# A nanobody interface with transcription elongation factor GreA

GreA is a bacterial transcription elongation factor that helps backtracked RNA polymerase resume synthesis.

Target sequence: MSADPRKRLEEEIQALEKELREELPRALKTAAALGDLSENADYQAARERQDLVKARLAQLKQRLADLSLINFDKIPRDRISLGSTVLLLDVDKNEEITYKLVTSEDANVGQGLISTTSPIGRSLLNKREGDTVEVRIPSGVRTFEILRFSTMHDPQN

Starting nanobody (VHH) sequence: QLQLVESGGGLVQAGGSMRLSCAASRNPDIPVMGWHRQAPGKQRELVAKIVLQYIDYADSVKGRFTISRDNTKNTVYLQMNSLKVEDTAVYYCAALEFGVRSPYWGQGTQVTVSS

Predicted structure:
């Protein structure tokens, strides 16, 4: 699994900038040419879409700027960090489970992608093989032992 | 939904070699894949597994068995050399996906080593 969260944002920004630059001006021009009744509804819809696209672009560009504060070259190679895959032993259940630590934008708990800001994710940051962590979850306290991990620098993923 | 398809088992003389294959029916990123075996009257035991970039072997097979993985196909192989009668067992492929607490198991393939 290759997850560059900035690439996904950049692709969405590019698509919306294309819409704002090309499709919406064309739609406004066409609506203005068609006459009063149809023109008003189509023109208002195009103007509303334009406003929504501008607002969405501002939101996405702010999120891209926030992600740019992450210096991927400074992510440690010897500790659990953003982009790490971690094999855990759930000590209470004697069950193994694997998670990947991702940004909040990319989190999907049902697919084992957990945010570095979640309770489990925070507890795992900077840990190593053999460490034990306790995590408070709605069902109580869960104890995990870290069996193995990789970092984003390892060739595995 | 994940299915594991095993192949390669059969009858072999002691001292011989055999290669098992296990392919996932889908091509997801699978962090743990490996082999277990169960001899008659015994409990299922780990043989070899690949965990991320790490490989673990049972002591009884070190130096004789080699596990490998084709990352492009999510296929794991078990090369078994210098086979012994005590290696006779049903061999099961196993995979543990992200966020899943129970492994998926293959149907098993019989390996019989005759003296």
């Amino acid at each position: 699994m290759s997850a560059d969260p900035r690439k996904r944002l950049e692709e969405e920004i590019q698509a919306l900038e294309k819409e704002l630059r090309e499709e919406l001006p064309r739609a406004l021009k066409t609506a203005a040419a068609l006459g009063d009744l149809s023109e008003n509804a189509d023109y208002q819809a195009a103007r509303e879409r334009q406003d929504l696209v501008k607002a969405r672009l501002a939101q996405l560009k702010q999120r891209l700027a926030d992600l740019s504060l992450i210096n991927f070259d400074k992510i440690p190679r010897d500790r659990i960090s953003l982009g790490s895959t971690v094999l855990l032993l759930d000590v209470d259940k004697n069950e193994e489970i694997t998670y990947k630590l991702v940004t909040s934008e990319d989190a999907n708990v049902g697919q084992g992608l957990i945010s570095t800001t979640s309770p489990i994710g925070r507890s795992l940051l900077n840990k190593r093989e053999g460490d034990t962590v306790e995590v408070r979850i709605p069902s109580g306290v869960r104890t995990f032992e870290i069996l193995r991990f990789s970092t984003m620098h390892d060739p595995q993923n | 939904q994940l299915q594991l398809v095993e192949s390669g088992g059969g009858l072999v003389q002691a001292g011989g070699s055999m290669r098992l294959s296990c392919a996932a029916s889908r091509n997801p990123d699978i962090p743990v894949m490996g082999w277990h075996r169960q001899a008659p009257g015994k409990q299922r035991e780990l043989v070899a597994k690949i965990v991320l970039q790490y490989i673990d072997y049972a002591d009884s097979v070190k130096g004789r068995f080699t596990i490998s993985r084709d990352n492009t196909k999510n296929t794991v192989y078990l090369q078994m050399n210098s086979l012994k009668v005590e290696d006779t067992a049903v061999y099961y492929c196993a995979a543990l996906e992200f966020g899943v607490r129970s492994p998926y198991w293959g149907q098993g393939t019989q390996v019989t080593v005759s003296s």

The site lies mainly on the target's β-strands, around Thr85 to Leu87, Glu95 to Lys100 and Arg148 to Ser150, and takes in nearby loops and the tail ending at Asn157. Residues are numbered sequentially along each chain, not by an antibody scheme. All structures and all shifts in binding described here are computed predictions, with no measurement to confirm them. Each variant is made from, and compared with, the best design so far, called the incumbent.

## The CDR2 and CDR3 loops

The first change, L52M, lies in CDR2. The starting design cannot be placed reliably on the target, so no contacts can be assigned to its Leu52. The complex bearing L52M is predicted to be far tighter, and this variant becomes the incumbent. Met52 rests against target Thr85, Val86, Leu87, Arg148, Phe149 and Ser150, while its backbone hydrogen-bonds to Asn157. A flexible, unbranched side chain probably settles across these strands better than forked leucine.

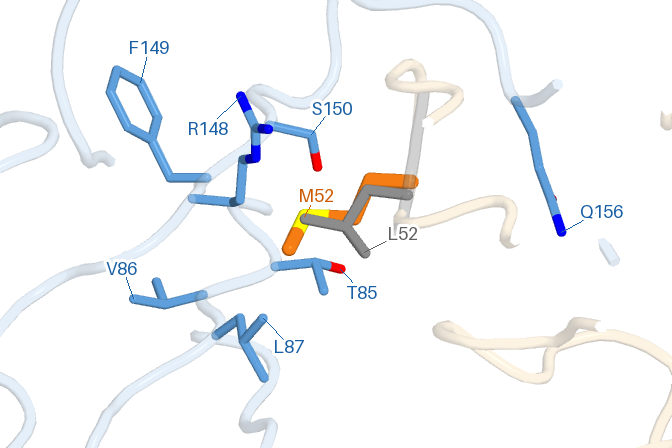
L52M beside target Thr85 to Leu87 and Arg148 to Ser150, with the old side chain in gray, the new one in orange and target residues in blue. Only one of the repeated predictions is pictured each time, with dashes for its possible hydrogen bonds; some don't hold up in repeat predictions, and the text doesn't count them.

E97L replaces a CDR3 glutamate that has no lasting contact with the target. With E97L engineered in, the target is expected to find the binder a tighter partner, and the change is kept. Leu97 makes no lasting contact either, so contacts do not explain the gain. Removing a negative charge from a loop facing an acidic strand is one possible cause.

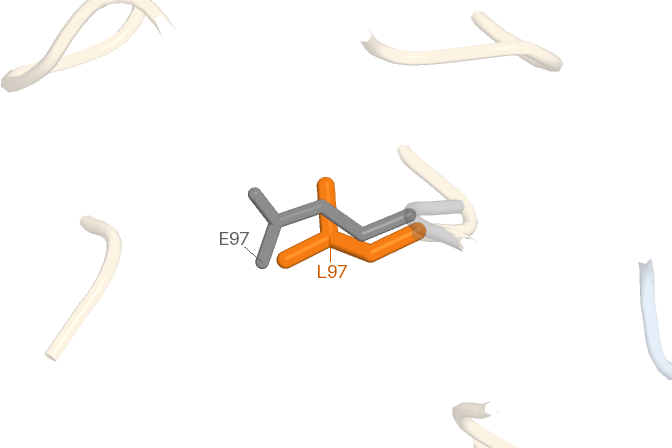
E97L, with no target residue near enough to be drawn.

L96M and V100K come together in CDR3, where binder Leu96 lies against target Glu96 and binder Val100 grazes target Glu96 and Ile97. Carrying both, the binder forms a modelled interaction stronger than the incumbent's, and both are retained. Met96 has no persistent partner, and the new lysine only brushes target Glu96, Ile97 and Gly110. These contacts offer no clear explanation, and neither change can be credited alone.

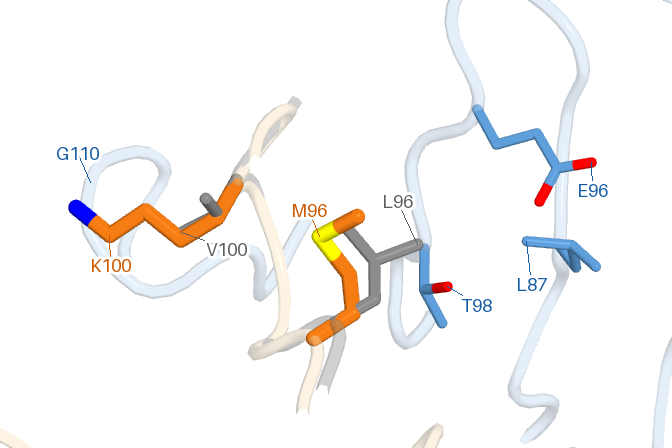
L96M and V100K with target Leu87, Glu96, Thr98 and Gly110.

The next variant pairs V51Q in CDR2 with F98Y in CDR3. Binder Val51 touches target Leu87 and Arg148, while binder Phe98 sits among target Thr85, Thr98, Tyr99, Lys100 and Gly112. The resulting complex is computed to be tighter, and the variant becomes the incumbent. Gln51 hydrogen-bonds to target Arg148, and Tyr98 keeps the ring's packing while adding a hydrogen bond to target Thr85. Either new bond could account for the gain. Elsewhere, binder Lys49 comes close to the like-charged Arg148, and binder Gln53 loses a hydrogen bond to target Asp154.

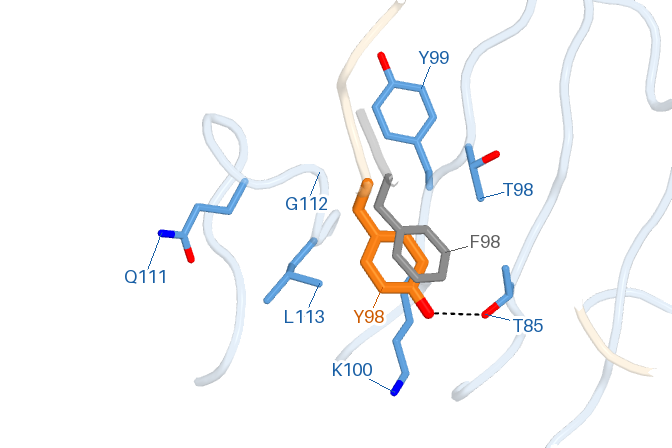
F98Y among target Thr85, Thr98, Tyr99, Lys100 and Gly112.

Y98L and R101Y replace that tyrosine and a nearby CDR3 arginine. Binder Arg101 forms salt bridges with target Asp90 and Glu95 and leans on Ile97, although it also lies near the target's positive Lys93 and Arg142. With these changes, the target is predicted to find the binder a far looser partner, and the incumbent stands. No reliable binding arrangement emerges. Losing the ring and the salt bridges together plausibly undermines CDR3, but this variant cannot separate the two effects.

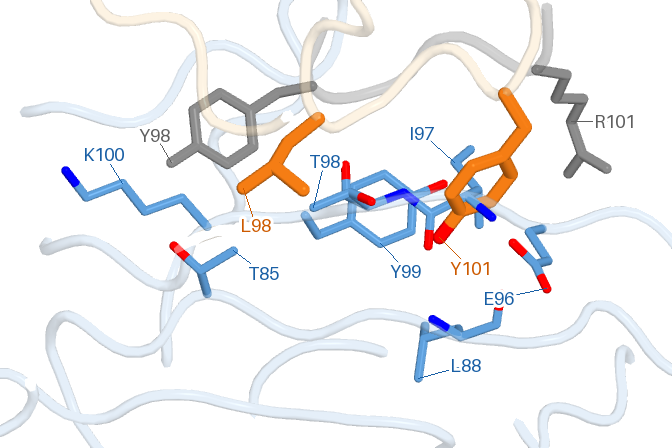
Y98L and R101Y laid onto the incumbent's pose, with target Thr85 and Glu96 to Lys100.

## Position 52 and its CDR2 neighbours

M52R puts a charged side chain where methionine spans target Thr85 to Leu87 and Arg148 to Ser150. Carrying M52R, the binder forms a weaker predicted interaction than the incumbent, and methionine stays. Arg52 touches target Thr85, Ser150 and Gln156 and keeps the backbone bond to Asn157, but leaves Val86, Leu87, Arg148 and Phe149. Its charge probably suits this largely nonpolar patch poorly. New hydrogen bonds, from binder Gln53 to target Ser150 and Asp154 and from binder Tyr54 to the target Phe149 backbone, may cushion the loss.

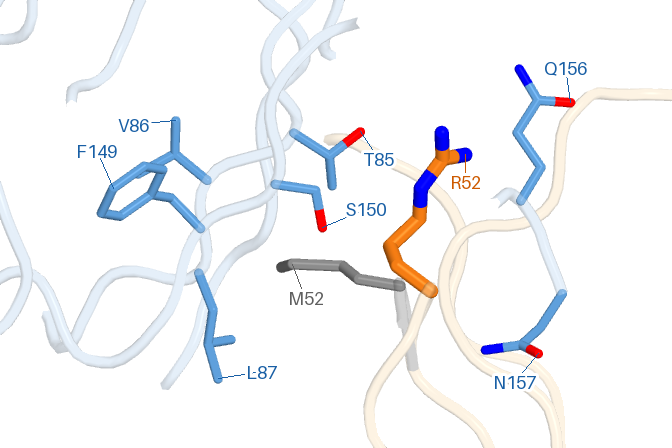
M52R with target Thr85 to Leu87, Phe149, Ser150, Gln156 and Asn157.

M52L exchanges the same strand-spanning methionine for the original leucine, now alongside the other retained changes. The complex bearing M52L is computed to be far looser, and the reversion is discarded. Leu52 reaches target Thr85, Arg148 and Phe149 and holds the backbone bond to Asn157, but misses Val86, Leu87 and Ser150. Because the two side chains are similarly sized and both hydrophobic, shape and reach seem to make the difference.

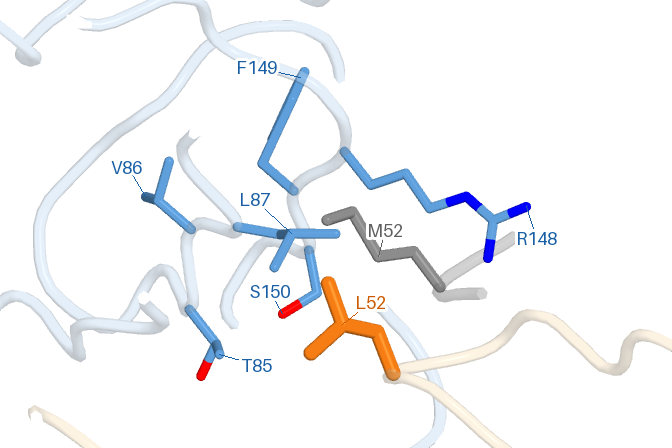
M52L with target Thr85 to Leu87 and Arg148 to Ser150.

P28F in CDR1 is combined with D56E in CDR2. Binder Pro28 has no regular target contact, whereas Asp56 forms a salt bridge with target Arg148. With the pair introduced, the target is expected to find the binder a much looser partner, so neither is kept. Neither new residue engages the target steadily, and binder Ile50 and the Met52 backbone lose hold of target Asn157. The salt bridge may depend on aspartate's shorter length, though replacing the proline could also disturb CDR1.

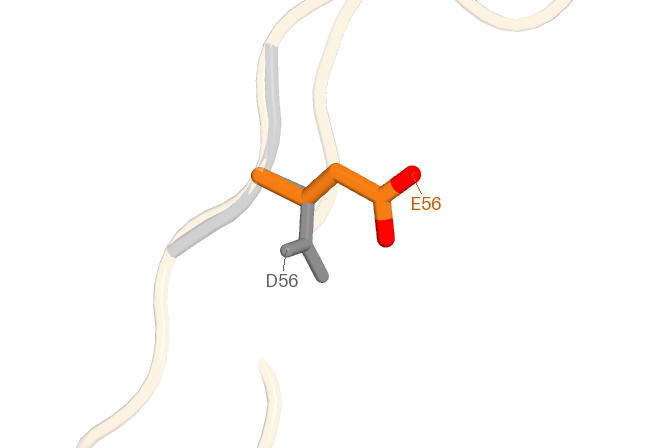
D56E with the incumbent laid onto the variant's pose and no target residue close enough to draw.

M52T places a short, β-branched residue where methionine covers the target's Thr85 and Phe149 strands. Carrying M52T, the binder forms a far weaker modelled interaction, and the incumbent remains. Thr52 meets only target Thr85 and Ser150. Binder Gln51 and Gln53 also lose their respective hydrogen bonds to target Arg148 and the Phe149 backbone. Threonine appears too short to cover the patch and keep its neighbours seated.

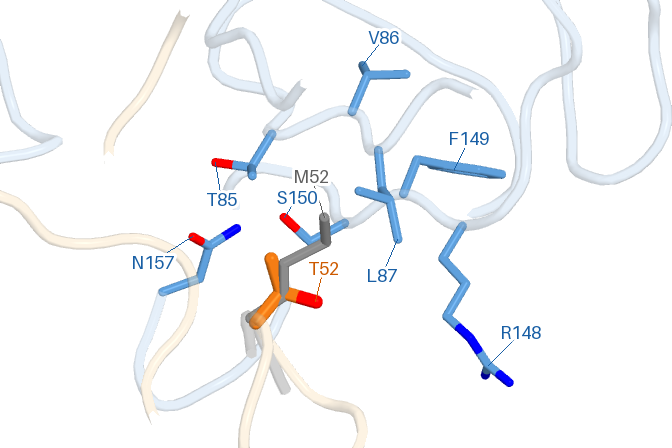
M52T with target Thr85 to Leu87, Arg148 to Ser150 and Asn157.

M52H offers a polar ring in place of the methionine lying across those same strands. The complex bearing M52H is predicted to be far looser, and the change is dropped. His52 contacts target Thr85, Ser150 and Gln156 and retains the backbone bond to Asn157, much as arginine does. Binder Tyr54 gains a hydrogen bond to the target Phe149 backbone, but Gln51 loses its bond to target Arg148. Every replacement for Met52 gives up its packing against target Val86 and Leu87, which suggests that this nonpolar contact matters.

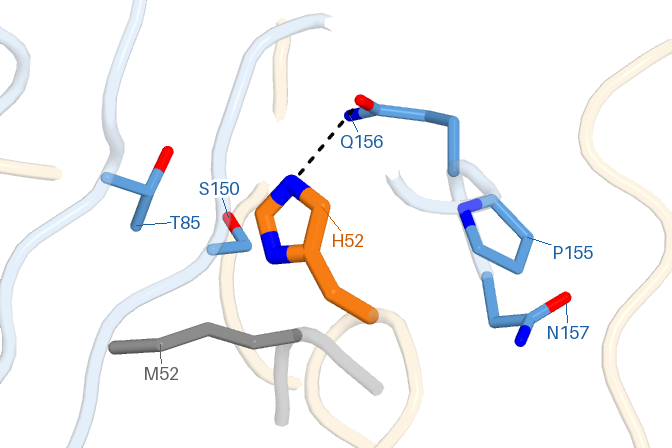
M52H with the incumbent laid onto the variant's pose, beside target Thr85, Ser150 and Pro155 to Asn157.

Q51D and Y54W alter two CDR2 residues around target Arg148. Gln51 hydrogen-bonds to that arginine, while Tyr54 lies against it and hydrogen-bonds to target Glu129. With both engineered in, the target is computed to find the binder a far looser partner, and the incumbent is unchanged. Asp51 makes a salt bridge with Arg148, and Trp54 rests on target Arg148 and Phe149. However, the Glu129 bond disappears and binder Met52 slips off target Val86. The new salt bridge apparently cannot offset such losses, although the cost cannot be assigned to either change.

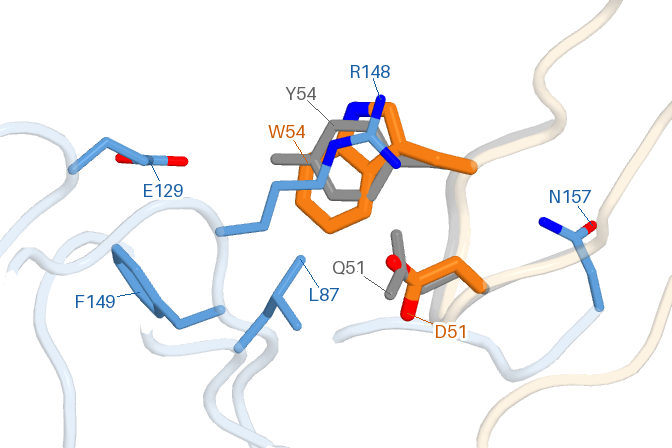
Q51D and Y54W with target Leu87, Glu129, Arg148, Phe149 and Asn157.

I50P and Y54P introduce prolines into CDR2, where Ile50 touches target Asn157 and Tyr54 engages target Glu129 and Arg148. Carrying both, the binder forms a much weaker predicted interaction, and the variant is set aside. It adopts a different pose, with neither proline in sustained contact. Besides removing the original side chains, proline restricts the backbone and may reshape the loop.

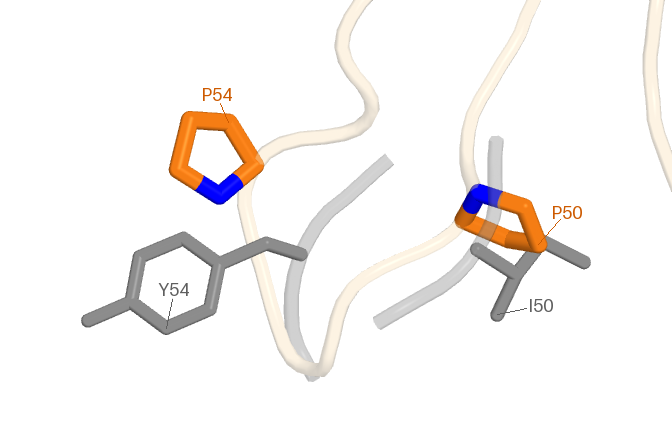
I50P and Y54P with the incumbent laid onto the variant's pose and no target residue within drawing range.

## The CDR3 tip and positions 54 and 31

G99N adds a side chain to a CDR3 glycine whose backbone hydrogen-bonds to the backbone of target Thr98. The complex bearing G99N is expected to be far looser, so glycine is retained. Asn99 finds no steady partner, the pose shifts, and target Asn157 loses its contacts with binder Ile50, Met52 and framework Arg69. Glycine probably permits a close approach or backbone conformation that asparagine cannot match here.

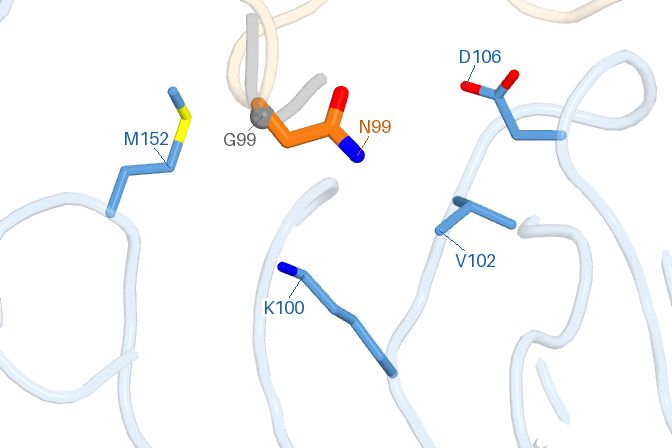
G99N with the incumbent laid onto the variant's pose, near target Lys100, Val102, Asp106 and Met152.

Y98L now appears alone, replacing the tyrosine that bonds to target Thr85 and lies against Thr98, Tyr99, Lys100 and Gly112. With Y98L in place, the target is predicted to find the binder a far looser partner, and tyrosine stays. Leu98 keeps the other partners but loses Thr85 entirely, and binder Met52 parts from target Val86 and Leu87. Since Tyr98 and Met52 both touch Thr85, the tyrosine may help seat both loops. Y98L is thus costly by itself, which leaves the effect of R101Y unresolved.

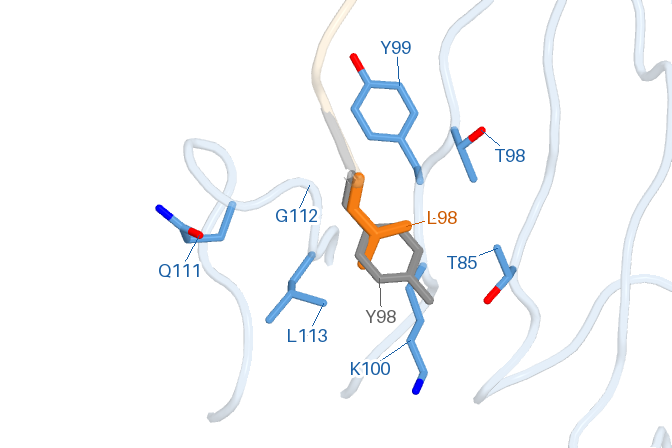
Y98L among target Thr85, Thr98, Tyr99, Lys100 and Gly112.

Y54G removes the CDR2 side chain that links target Glu129 and Arg148. Carrying Y54G, the binder forms a far weaker computed interaction, and the change is not adopted. Gly54 only skims Arg148, binder Gln51 loses its bond to that arginine, and Ile50 leaves target Asn157. A new salt bridge between binder Lys49 and target Glu96 does not compensate. The tyrosine likely supports the surrounding contacts, and glycine's flexibility may add to the cost.

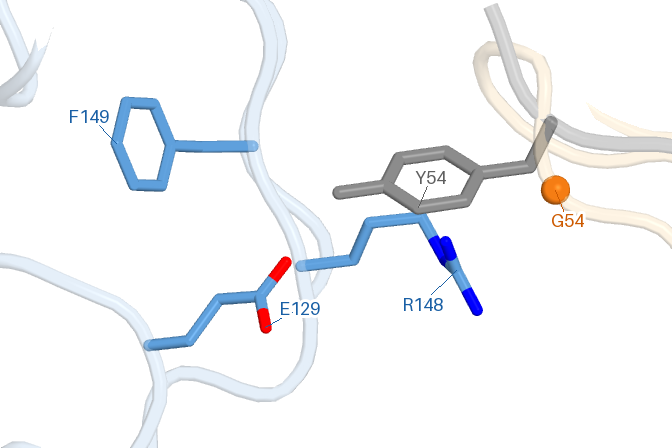
Y54G with target Glu129, Arg148 and Phe149.

P31Y in CDR1 accompanies Y98N in CDR3. Binder Pro31 rests on target Thr98, which is also part of the surface that binder Tyr98 covers beside target Thr85. The complex bearing both is predicted to be far looser, and the incumbent holds. The variant has no dependable pose from which to read contacts. Loss of the ring at position 98 is a plausible cause, given Y98L, but added bulk at position 31 may contribute.

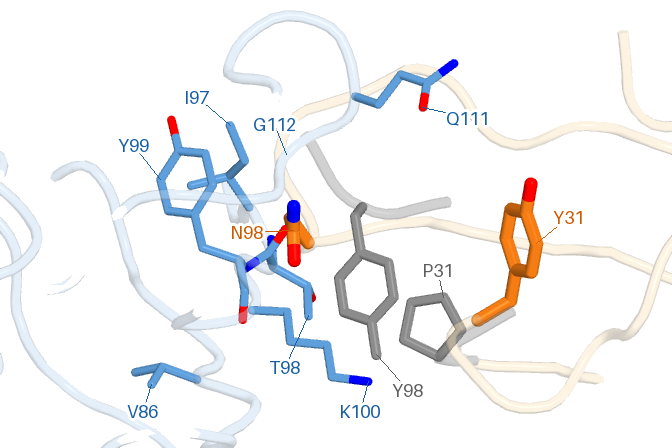
P31Y and Y98N laid onto the incumbent's pose, with target Val86, Ile97 to Lys100, Gln111 and Gly112.

## The whole interface

The best design overall carries V51Q, L52M, L96M, E97L, F98Y and V100K. It has a confidently modelled interface and is predicted to bind far better than the starting nanobody.

Final sequence: QLQLVESGGGLVQAGGSMRLSCAASRNPDIPVMGWHRQAPGKQRELVAKIQMQYIDYADSVKGRFTISRDNTKNTVYLQMNSLKVEDTAVYYCAAMLYGKRSPYWGQGTQVTVSS

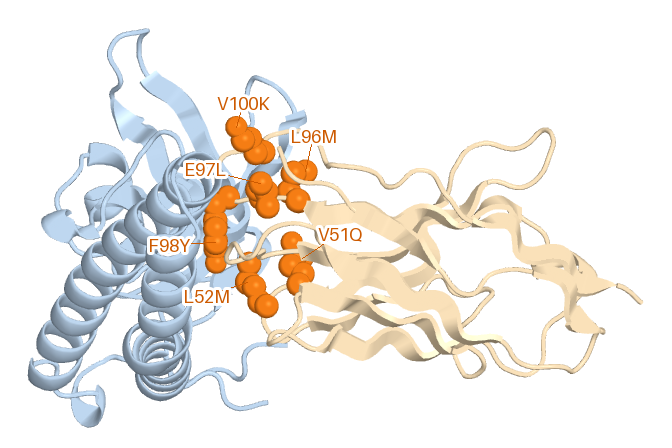
The whole final complex, with the target in pale blue, the binder in pale orange and side chains that differ from the start as orange spheres.

The predictions favor a binder that grips the target's strands with both CDR2 and CDR3. Single changes give the clearest evidence. Binder position 52 needs the long, unbranched, nonpolar side chain of methionine to reach target Val86 and Leu87. Position 98 favors an aromatic ring, with tyrosine also bonding to target Thr85. Tyrosine suits position 54, against target Arg148 and Glu129, and glycine suits position 99, where the two backbones meet.

Around this core, the preferred model places binder Gln51 and Asp56 against target Arg148, binder Arg101 against target Asp90 and Glu95, and binder Asp29 in a salt bridge with target Lys100. None of these is tested in isolation. Leucine is also preferred to glutamate at binder position 97, despite making no steady contact.

The predictions argue against branched, polar or charged residues at position 52, smaller nonaromatic ones at 54 or 98, and asparagine at 99. Paired changes also caution against prolines in CDR2 and against lengthening Asp56. On this surface, a new salt bridge or hydrogen bond is not expected to help when it comes at the expense of the central packing.